# Design review of a nanobody against an Alistipes bactofilin

The target was a bactofilin family protein from Alistipes, and the sequence used may represent a single domain of it. The site considered here comprised several of its β-strands and the loops adjoining them.

Target sequence: MKLFSKEESYISAKMRLYGDVETDADISIDGYIRGNVRSKKNVMLGASAHFEGNIESDTAMICGYFKGSITTKRIIEVRTPAVVIGDLISDSVRVESGVAIQGKIQAKTIQKDSSAEVRMVAEEELASAALAEAYAAEE

The binder was a nanobody (VHH) of 116 residues.

Starting sequence: QVQLVESGGGLVRTGGSLRLSCAASGSISRLSTFKWYRQAPGLQREWIATIYPDGTANYASSVEGRFTGSRENEETVYLYLNNLEPEDTAVYYCEVFILSQFRAYWGQGTQVTVSS

The predicted pose of the binder on its target:
């Protein structure tokens, strides 16, 4: 039995949380959150998760529905079947092929798979996001 | 360190079925995400399925409806291959992503061969 000795928090798919969470540990989220999550370590938003609000952490892996702003110190990775509406702010952002992102990516390094799709679109907003992604990937 | 072992591959006829398994050992969380890939001779490695900690799965369009992923427990996932066709012939690989390390690990693969 090692369950209680792990430094890891979990919000299950059956949970709905309205409010803020602060933790010194990794946190994995499969449920519904409307509010803010702040972690000193790593955050994972699972494929079944629905998050509205802000995430602050060292790193983040996003696989589910996210609306709001994510700020990390090191990296944000976005993987299928994620849908992201809002802003991604980090030193590095990595985007897997097939994800949908509508919003601003602000990073020193942006890496994408060759077929990653960035958005659904009002033309001007998409053109800005697509151009930022394309130019950052050249760096 | 984490080690992955795929198994369950073999030779089957067109229309046949196989169950692949991927067993992880070492320091692994119940919150880990597993992926299945395959690589046919001379082709690029192809993603085919992702199995999340909550047991849900996503599939590539090439296999959706025929392949089903499931999670038995924290360390073991399955991939059920149904209605197999010769183009499904490949080495099938498992990958696990460990959140606390922000790192992925790979298995050595298991061969699936579908004959006419």
């Amino acid at each position: 039995m090692k369950l209680f000795s792990k430094e890891e928090s979990y919000i299950s798919a059956k949970m709905r949380l309205y409010g803020d969470v602060e933790t010194d540990a990794d946190i994995s989220i499969d449920g519904y959150i409307r509010g803010n999550v702040r972690s000193k370590k790593n955050v994972m938003l699972g494929a079944s998760a629905h998050f509205e609000g802000n995430i602050e952490s060292d790193t983040a892996m996003i696989c589910g529905y996210f609306k709001g702003s994510i700020t990390t110190k090191r990296i944000i990775e976005v993987r299928t079947p994620a849908v992201v509406i809002g802003d991604l702010i980090s030193d590095s952002v990595r985007v897997e092929s097939g994800v949908a992102i509508q919003g601003k990516i602000q990073a020193k390094t942006i890496q994408k798979d060759s077929s990653a799709e960035v958005r659904m679109v009002a033309e001007e907003e998409l053109a800005s996001a697509a151009l930022a992604e394309a130019y950052a990937a050249e760096e | 360190q984490v080690q992955l072992v795929e198994s369950g591959g073999g030779l089957v006829r067109t229309g046949g079925s196989l169950r692949l398994s991927c067993a992880a050992s070492g320091s692994i969380s119940r919150l880990s995400t597993f992926k299945w890939y395959r690589q046919a001779p001379g082709l690029q490695r192809e993603w085919i399925a992702t199995i999340y900690p909550d047991g849900t799965a996503n599939y590539a369009s090439s296999v959706e409806g025929r392949f089903t992923g499931s999670r038995e427990n924290e360390e073991t996932v399955y991939l059920y291959l149904n209605n197999l066709e010769p183009e499904d012939t490949a080495v099938y690989y498992c990958e696990v992503f460990i959140l606390s390390q922000f790192r992925a690990y790979w298995g050595q693969g298991t061969q699936v061969t579908v004959s006419s």

Residues are numbered sequentially along each chain, not by an antibody scheme. All structures and outcomes were computed rather than measured, with each effect reflecting how a predicted interface was rated. Each variant was made from the current lead and compared with it. The first lead was the starting design, which could not be placed on the target with confidence.

1. Thr33Leu, in CDR1, underperformed the starting design in silico. The substitution exchanged a small, hydroxyl-bearing side chain for a larger hydrophobic one. Neither design had a reliable pose, so no contact could explain the result.

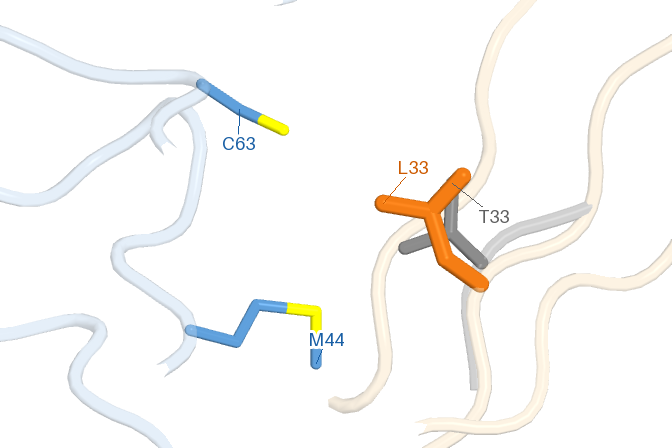
Thr33Leu is shown with target Met44 and Cys63, with the old side chain in gray, the new one in orange and target residues in blue. The close-ups each come from a single predicted structure, whose polar contacts are dashed; the description keeps to bonds found in a majority of the models.

2. Ser29Arg/Phe102Gln was predicted to impair binding. It added a long, positively charged side chain to CDR1 and replaced an aromatic ring in CDR3 with a polar amide. The placement remained uncertain, and the two effects could not be separated.

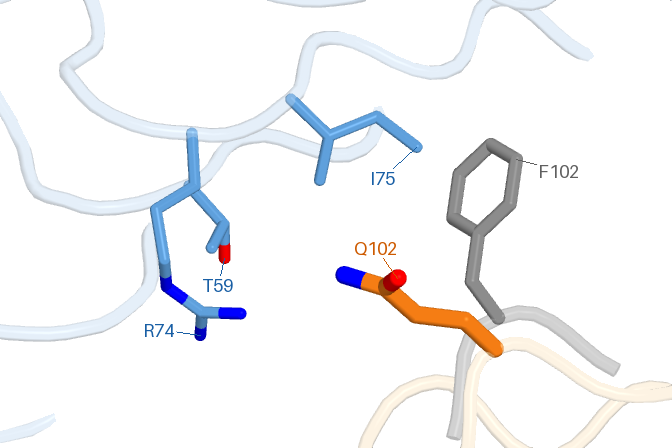
Phe102Gln is shown with target Thr59, Arg74 and Ile75, with the old binder superimposed on the new pose.

3. Tyr52Val/Phe102Asn performed about the same as the current lead in silico and was not kept. Aromatic residues in CDR2 and CDR3 gave way to smaller ones, still without a dependable pose. Both substitutions may have been neutral, or their effects may have cancelled.

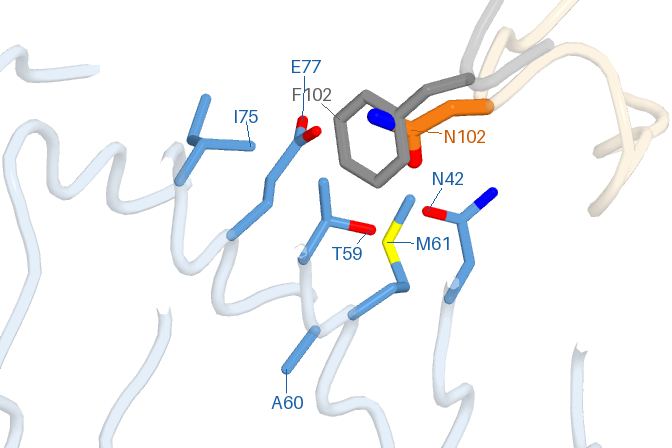
Phe102Asn is shown with target Asn42, Thr59, Ala60, Met61, Ile75 and Glu77.

4. With Leu99Tyr/Ser100Thr, the modelled interface deteriorated. These neighboring CDR3 positions both became bulkier, one gaining a phenol ring and the other a β-branch. Without a trustworthy pose, it was unclear whether the extra bulk was responsible.

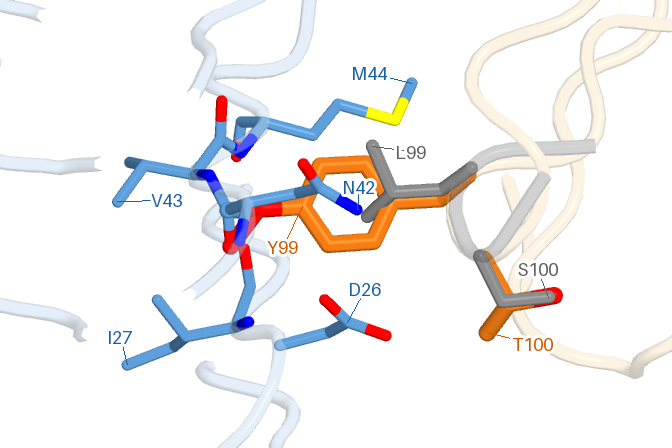
Leu99Tyr/Ser100Thr is shown with target Asp26, Ile27, Asn42, Val43 and Met44.

5. Thr56Gly/Leu99Pro scored below the current lead. Glycine tends to loosen a backbone, here in CDR2, whereas proline restricts it and removes an amide hydrogen, here in CDR3. Either could have altered a loop's shape, but the modelled complex was too uncertain to tell.

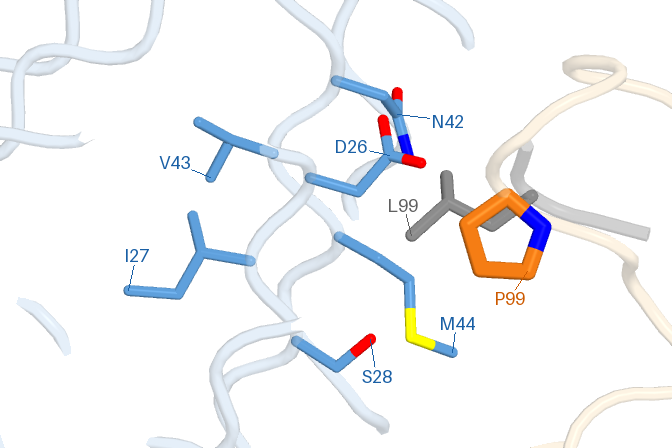
Leu99Pro is shown with target Asp26, Ile27, Ser28, Asn42, Val43 and Met44.

6. Ser29Arg/Phe97Pro underperformed in silico. The CDR1 arginine was paired this time with a proline in place of an aromatic residue early in CDR3, and no reliable contacts emerged. Both variants containing Ser29Arg had now fallen short, but each also removed a phenylalanine, so the arginine could not be singled out.

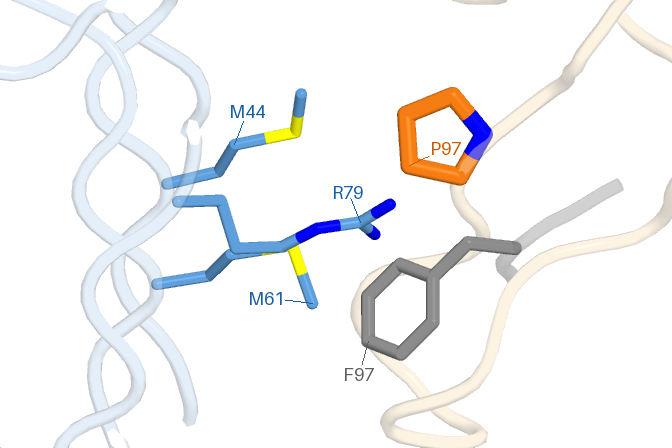
Phe97Pro is shown with target Met44, Met61 and Arg79.

7. For Arg30Trp/Phe102Asp, the prediction was impaired binding. CDR1 traded a positive charge for a large indole ring, while CDR3 traded a phenyl ring for a negative charge. The binder's position stayed unresolved, leaving the cause open.

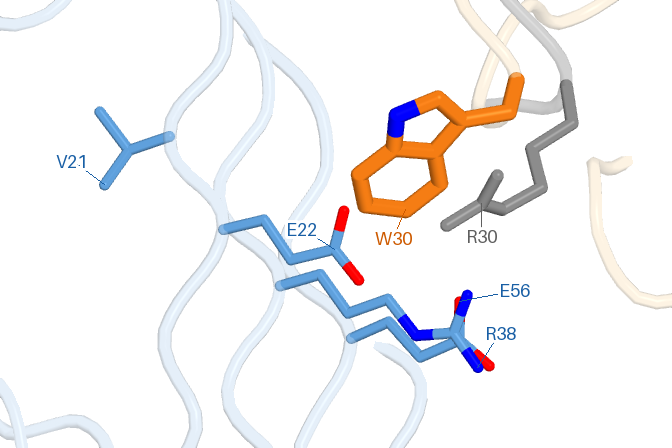
Arg30Trp is shown with target Val21, Glu22, Arg38 and Glu56, with the old binder superimposed on the new pose.

8. Asn58Phe/Leu99Phe scored below the current lead. It introduced phenyl rings into both CDR2 and CDR3. Such rings can bury considerable surface when a matching patch is available, but here they yielded no convincing pose.

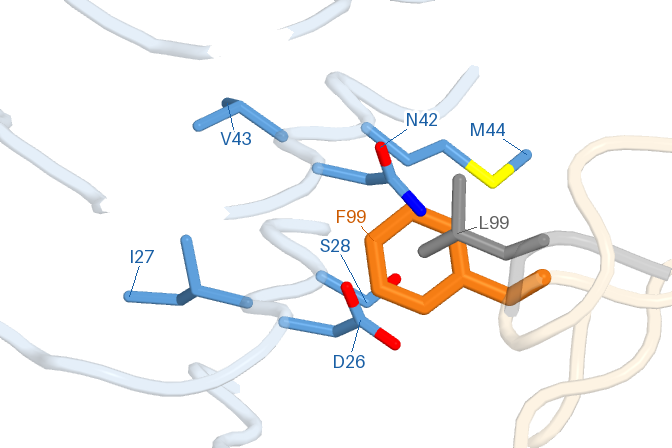
Leu99Phe is shown with target Asp26, Ile27, Ser28, Asn42, Val43 and Met44.

9. With Phe97Val/Ser100Leu, the modelled interface deteriorated. Hydrophobic bulk was redistributed within CDR3, shrinking at position 97 and growing at position 100. There were no dependable contacts to interpret, and the starting design remained the current lead.

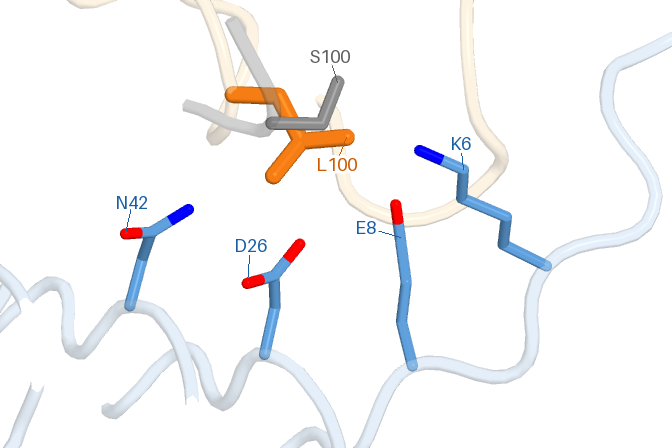
Ser100Leu is shown with target Lys6, Glu8, Asp26 and Asn42.

10. Tyr52Asn, in CDR2, outperformed the starting design in silico by a large margin and became the current lead. The binder now adopted a well-defined pose, in which its Asn52 rested against target Asp30 and formed a hydrogen bond with target Ser48. A short amide that can both donate and accept hydrogen bonds plausibly suited these polar loop residues better than a bulky phenol. Valine at this position had brought no gain in variant 3, suggesting that smaller size alone was insufficient, although the accompanying Phe102Asn clouded that comparison.

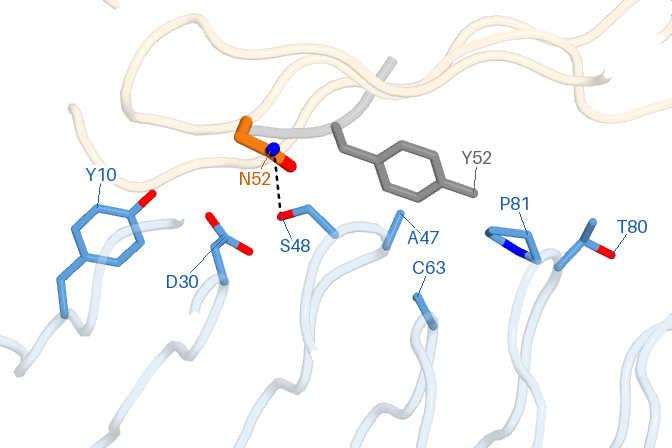
Tyr52Asn is shown with target residues including Tyr10, Asp30, Ala47 and Ser48.

11. Gly26Arg/Glu95Gln was predicted to impair binding and was dropped. Position 26, in CDR1, made no consistent contact with the target before or after. In CDR3, Glu95 had formed a salt bridge with target Arg79, whereas the neutral glutamine only grazed that residue. Binder Tyr37 also lost its hydrogen bond to target Glu96. A new contact between binder Asp54 and target Ser12 did not compensate, nor did separation of the like charges of binder Lys35 and target Arg79. The lost salt bridge was the likeliest cause, though it was not tested alone.

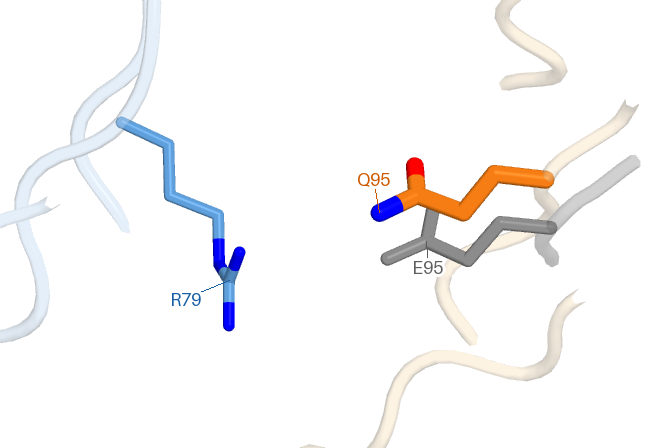
Glu95Gln is shown with target Arg79.

12. Ile28Leu/Asn58Lys scored above the current lead, and both substitutions were carried forward. Neither isoleucine nor leucine at CDR1 position 28 engaged the target steadily. In CDR2, Asn58 had lain against target Ala47 and Ser48. Lys58 gave up the Ser48 contact but stayed against Ala47 and formed a hydrogen bond to its backbone. Lysine's long reach and terminal amino group suit a backbone carbonyl and may have accounted for the gain, but an indirect contribution from binder Leu28 remained possible.

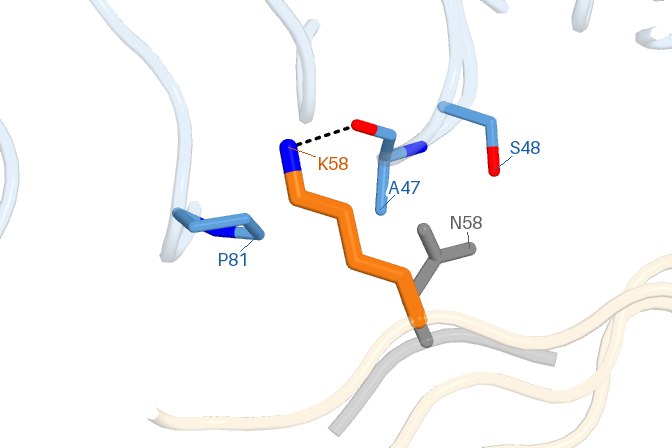
Asn58Lys is shown with target Ala47, Ser48 and Pro81.

13. With Ser32Asn/Thr50Trp, the modelled interface improved, and the variant became the current lead. Position 32, in CDR1, had no persistent target contact in either form. In CDR2, Thr50 had touched only target Ala47, whereas Trp50 spread across Ala47, Cys63 and Arg79 and formed a hydrogen bond to the backbone of target Thr80. An indole offers both a broad packing face and an NH donor, which probably suited this partly polar patch, although the pairing prevented firm credit.

The surrounding contacts shifted as well. Binder Lys35 exchanged its hydrogen bond to the target Thr80 backbone for a salt bridge with target Glu96, and binder Leu99 gained contact with target Ile27 and Val43. The improvement came despite the loss of hydrogen bonds from binder Tyr37 to target Glu96 and from binder Lys58 to the target Ala47 backbone.

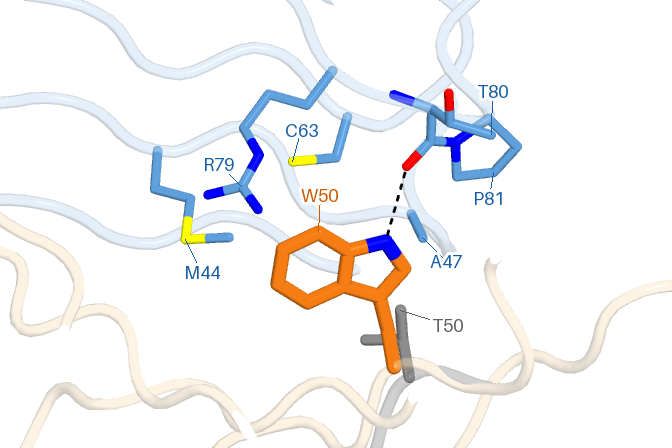
Thr50Trp is shown with target Met44, Ala47, Cys63, Arg79, Thr80 and Pro81.

14. Leu31Gln/Phe97Tyr underperformed in silico and was not retained. In CDR1, Leu31 had nestled against target Glu8, Tyr10 and Ser28, but the more polar glutamine kept only Tyr10. In CDR3, Tyr97 covered target Met44 and Met61 just as phenylalanine had. Binder Trp50 lost its hydrogen bond to target Thr80 while gaining contact with Met44, and binder Leu99 drew away from target Val43. Binder Lys35 and Lys58 recovered their earlier hydrogen bonds to the target backbone. Reduced packing at position 31 was a reasonable explanation, though a cost from placing a hydroxyl near the methionines could not be excluded.

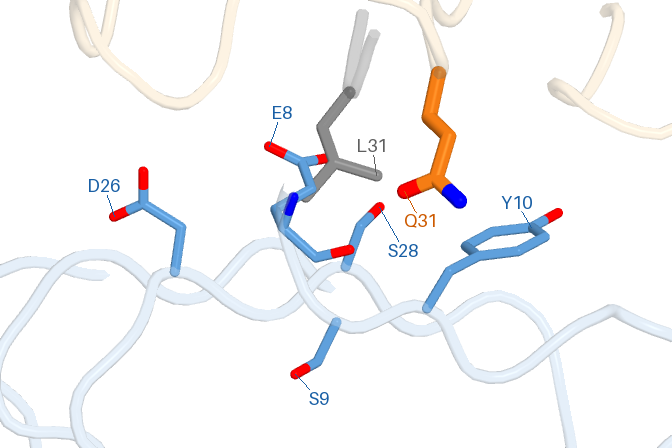
Leu31Gln is shown with target Glu8, Ser9, Tyr10, Asp26 and Ser28.

15. Pro53Tyr/Glu95Gln scored far below the current lead. In CDR2, Tyr53 leaned on target Tyr10 as proline had. In CDR3, Gln95 lost the salt bridge to target Arg79 and made no lasting contact in its place. The salt bridge between binder Lys35 and target Glu96 also disappeared. Lys35 replaced binder Trp50 as the hydrogen-bond partner of the target Thr80 backbone, Trp50 picked up target Met44 and Gly46, and binder Leu99 lost target Val43. Both variants containing Glu95Gln had underperformed, pointing to a need for the negative charge. The larger drop here may have reflected the additional broken salt bridge or the loss of proline's rigidity.

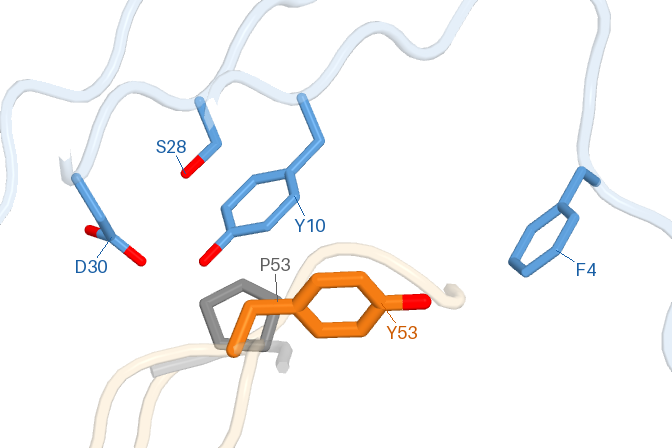
Pro53Tyr is shown with target Phe4, Tyr10, Ser28 and Asp30.

16. Lys58Leu, in CDR2, was predicted to impair binding, leaving the current lead unchanged. Both side chains lay against target Ala47, and the lysine's hydrogen bond was already absent from the lead, so the local contacts did not explain the result. Elsewhere, binder Trp50 again ceded the target Thr80 backbone to binder Lys35 and gained contact with target Met44 and Gly46, while binder Leu99 lost target Ile27 and Val43. The substitution may therefore have acted by subtly changing how the whole binder was seated.

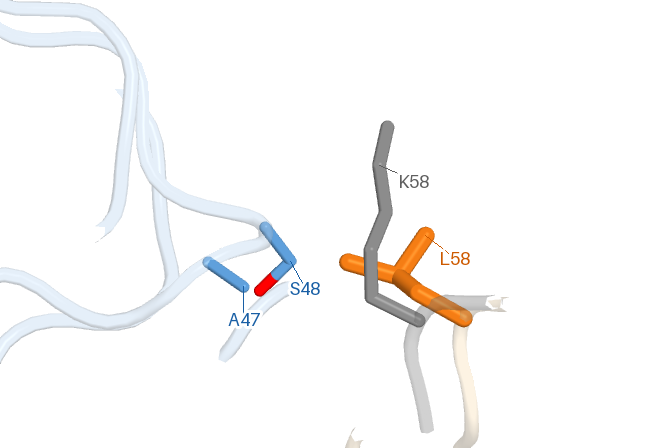
Lys58Leu is shown with target Ala47 and Ser48.

The best design overall was variant 13, which carried Ile28Leu/Ser32Asn/Thr50Trp/Tyr52Asn/Asn58Lys. It far outperformed the starting design in silico, and its interface was predicted with confidence.

Final sequence: QVQLVESGGGLVRTGGSLRLSCAASGSLSRLNTFKWYRQAPGLQREWIAWINPDGTAKYASSVEGRFTGSRENEETVYLYLNNLEPEDTAVYYCEVFILSQFRAYWGQGTQVTVSS

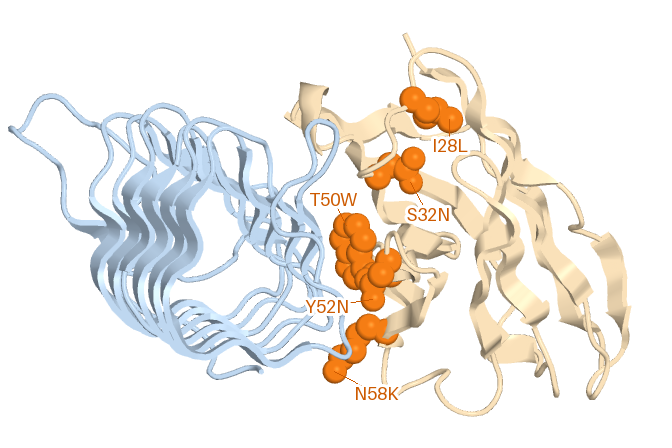
The whole final complex is shown with the target in pale blue, the binder in pale orange and the side chains that differ from the start as orange spheres.

For this target, the predictions favored a short, hydrogen-bonding side chain at binder position 52, facing target Asp30 and Ser48. Asparagine there gave the only gain traced to a single substitution. Nearby, they favored lysine over leucine at position 58 and, on paired evidence, tryptophan at position 50. Binder Trp50's hydrogen bond to target Thr80 and binder Leu99's contact with target Val43 were missing from every variant that followed the best design, making them useful signs of the preferred pose. Complementary charges also appeared valuable, with binder Glu95 opposite target Arg79 and binder Lys35 opposite target Glu96.

Nonpolar binder side chains supplied much of the remaining interface. Phe97 covered target Met44 and Met61, and Phe102 lay across a patch including target Thr59, Met61 and Ile75. Leu99 spanned target Asp26 to Ser28 and Asn42 to Met44, with its backbone hydrogen-bonded to Asn42. Binder Leu31 and Pro53 met target Tyr10, supported by a hydrogen bond from binder Asp54, while framework Trp47 rested on target Thr80 and Pro81.

The predictions argued against neutralizing binder Glu95, making Leu31 polar, replacing Phe97, or putting an aromatic residue or proline at position 99, and they showed no benefit from polar residues at position 102. These cautions all came from paired substitutions, many without a reliable pose. Within those limits, the favored binder kept hydrophobic CDR3 side chains on the target's strands, offered hydrogen bonds from CDR2 to its loops, and met target Arg79 and Glu96 with opposite charges.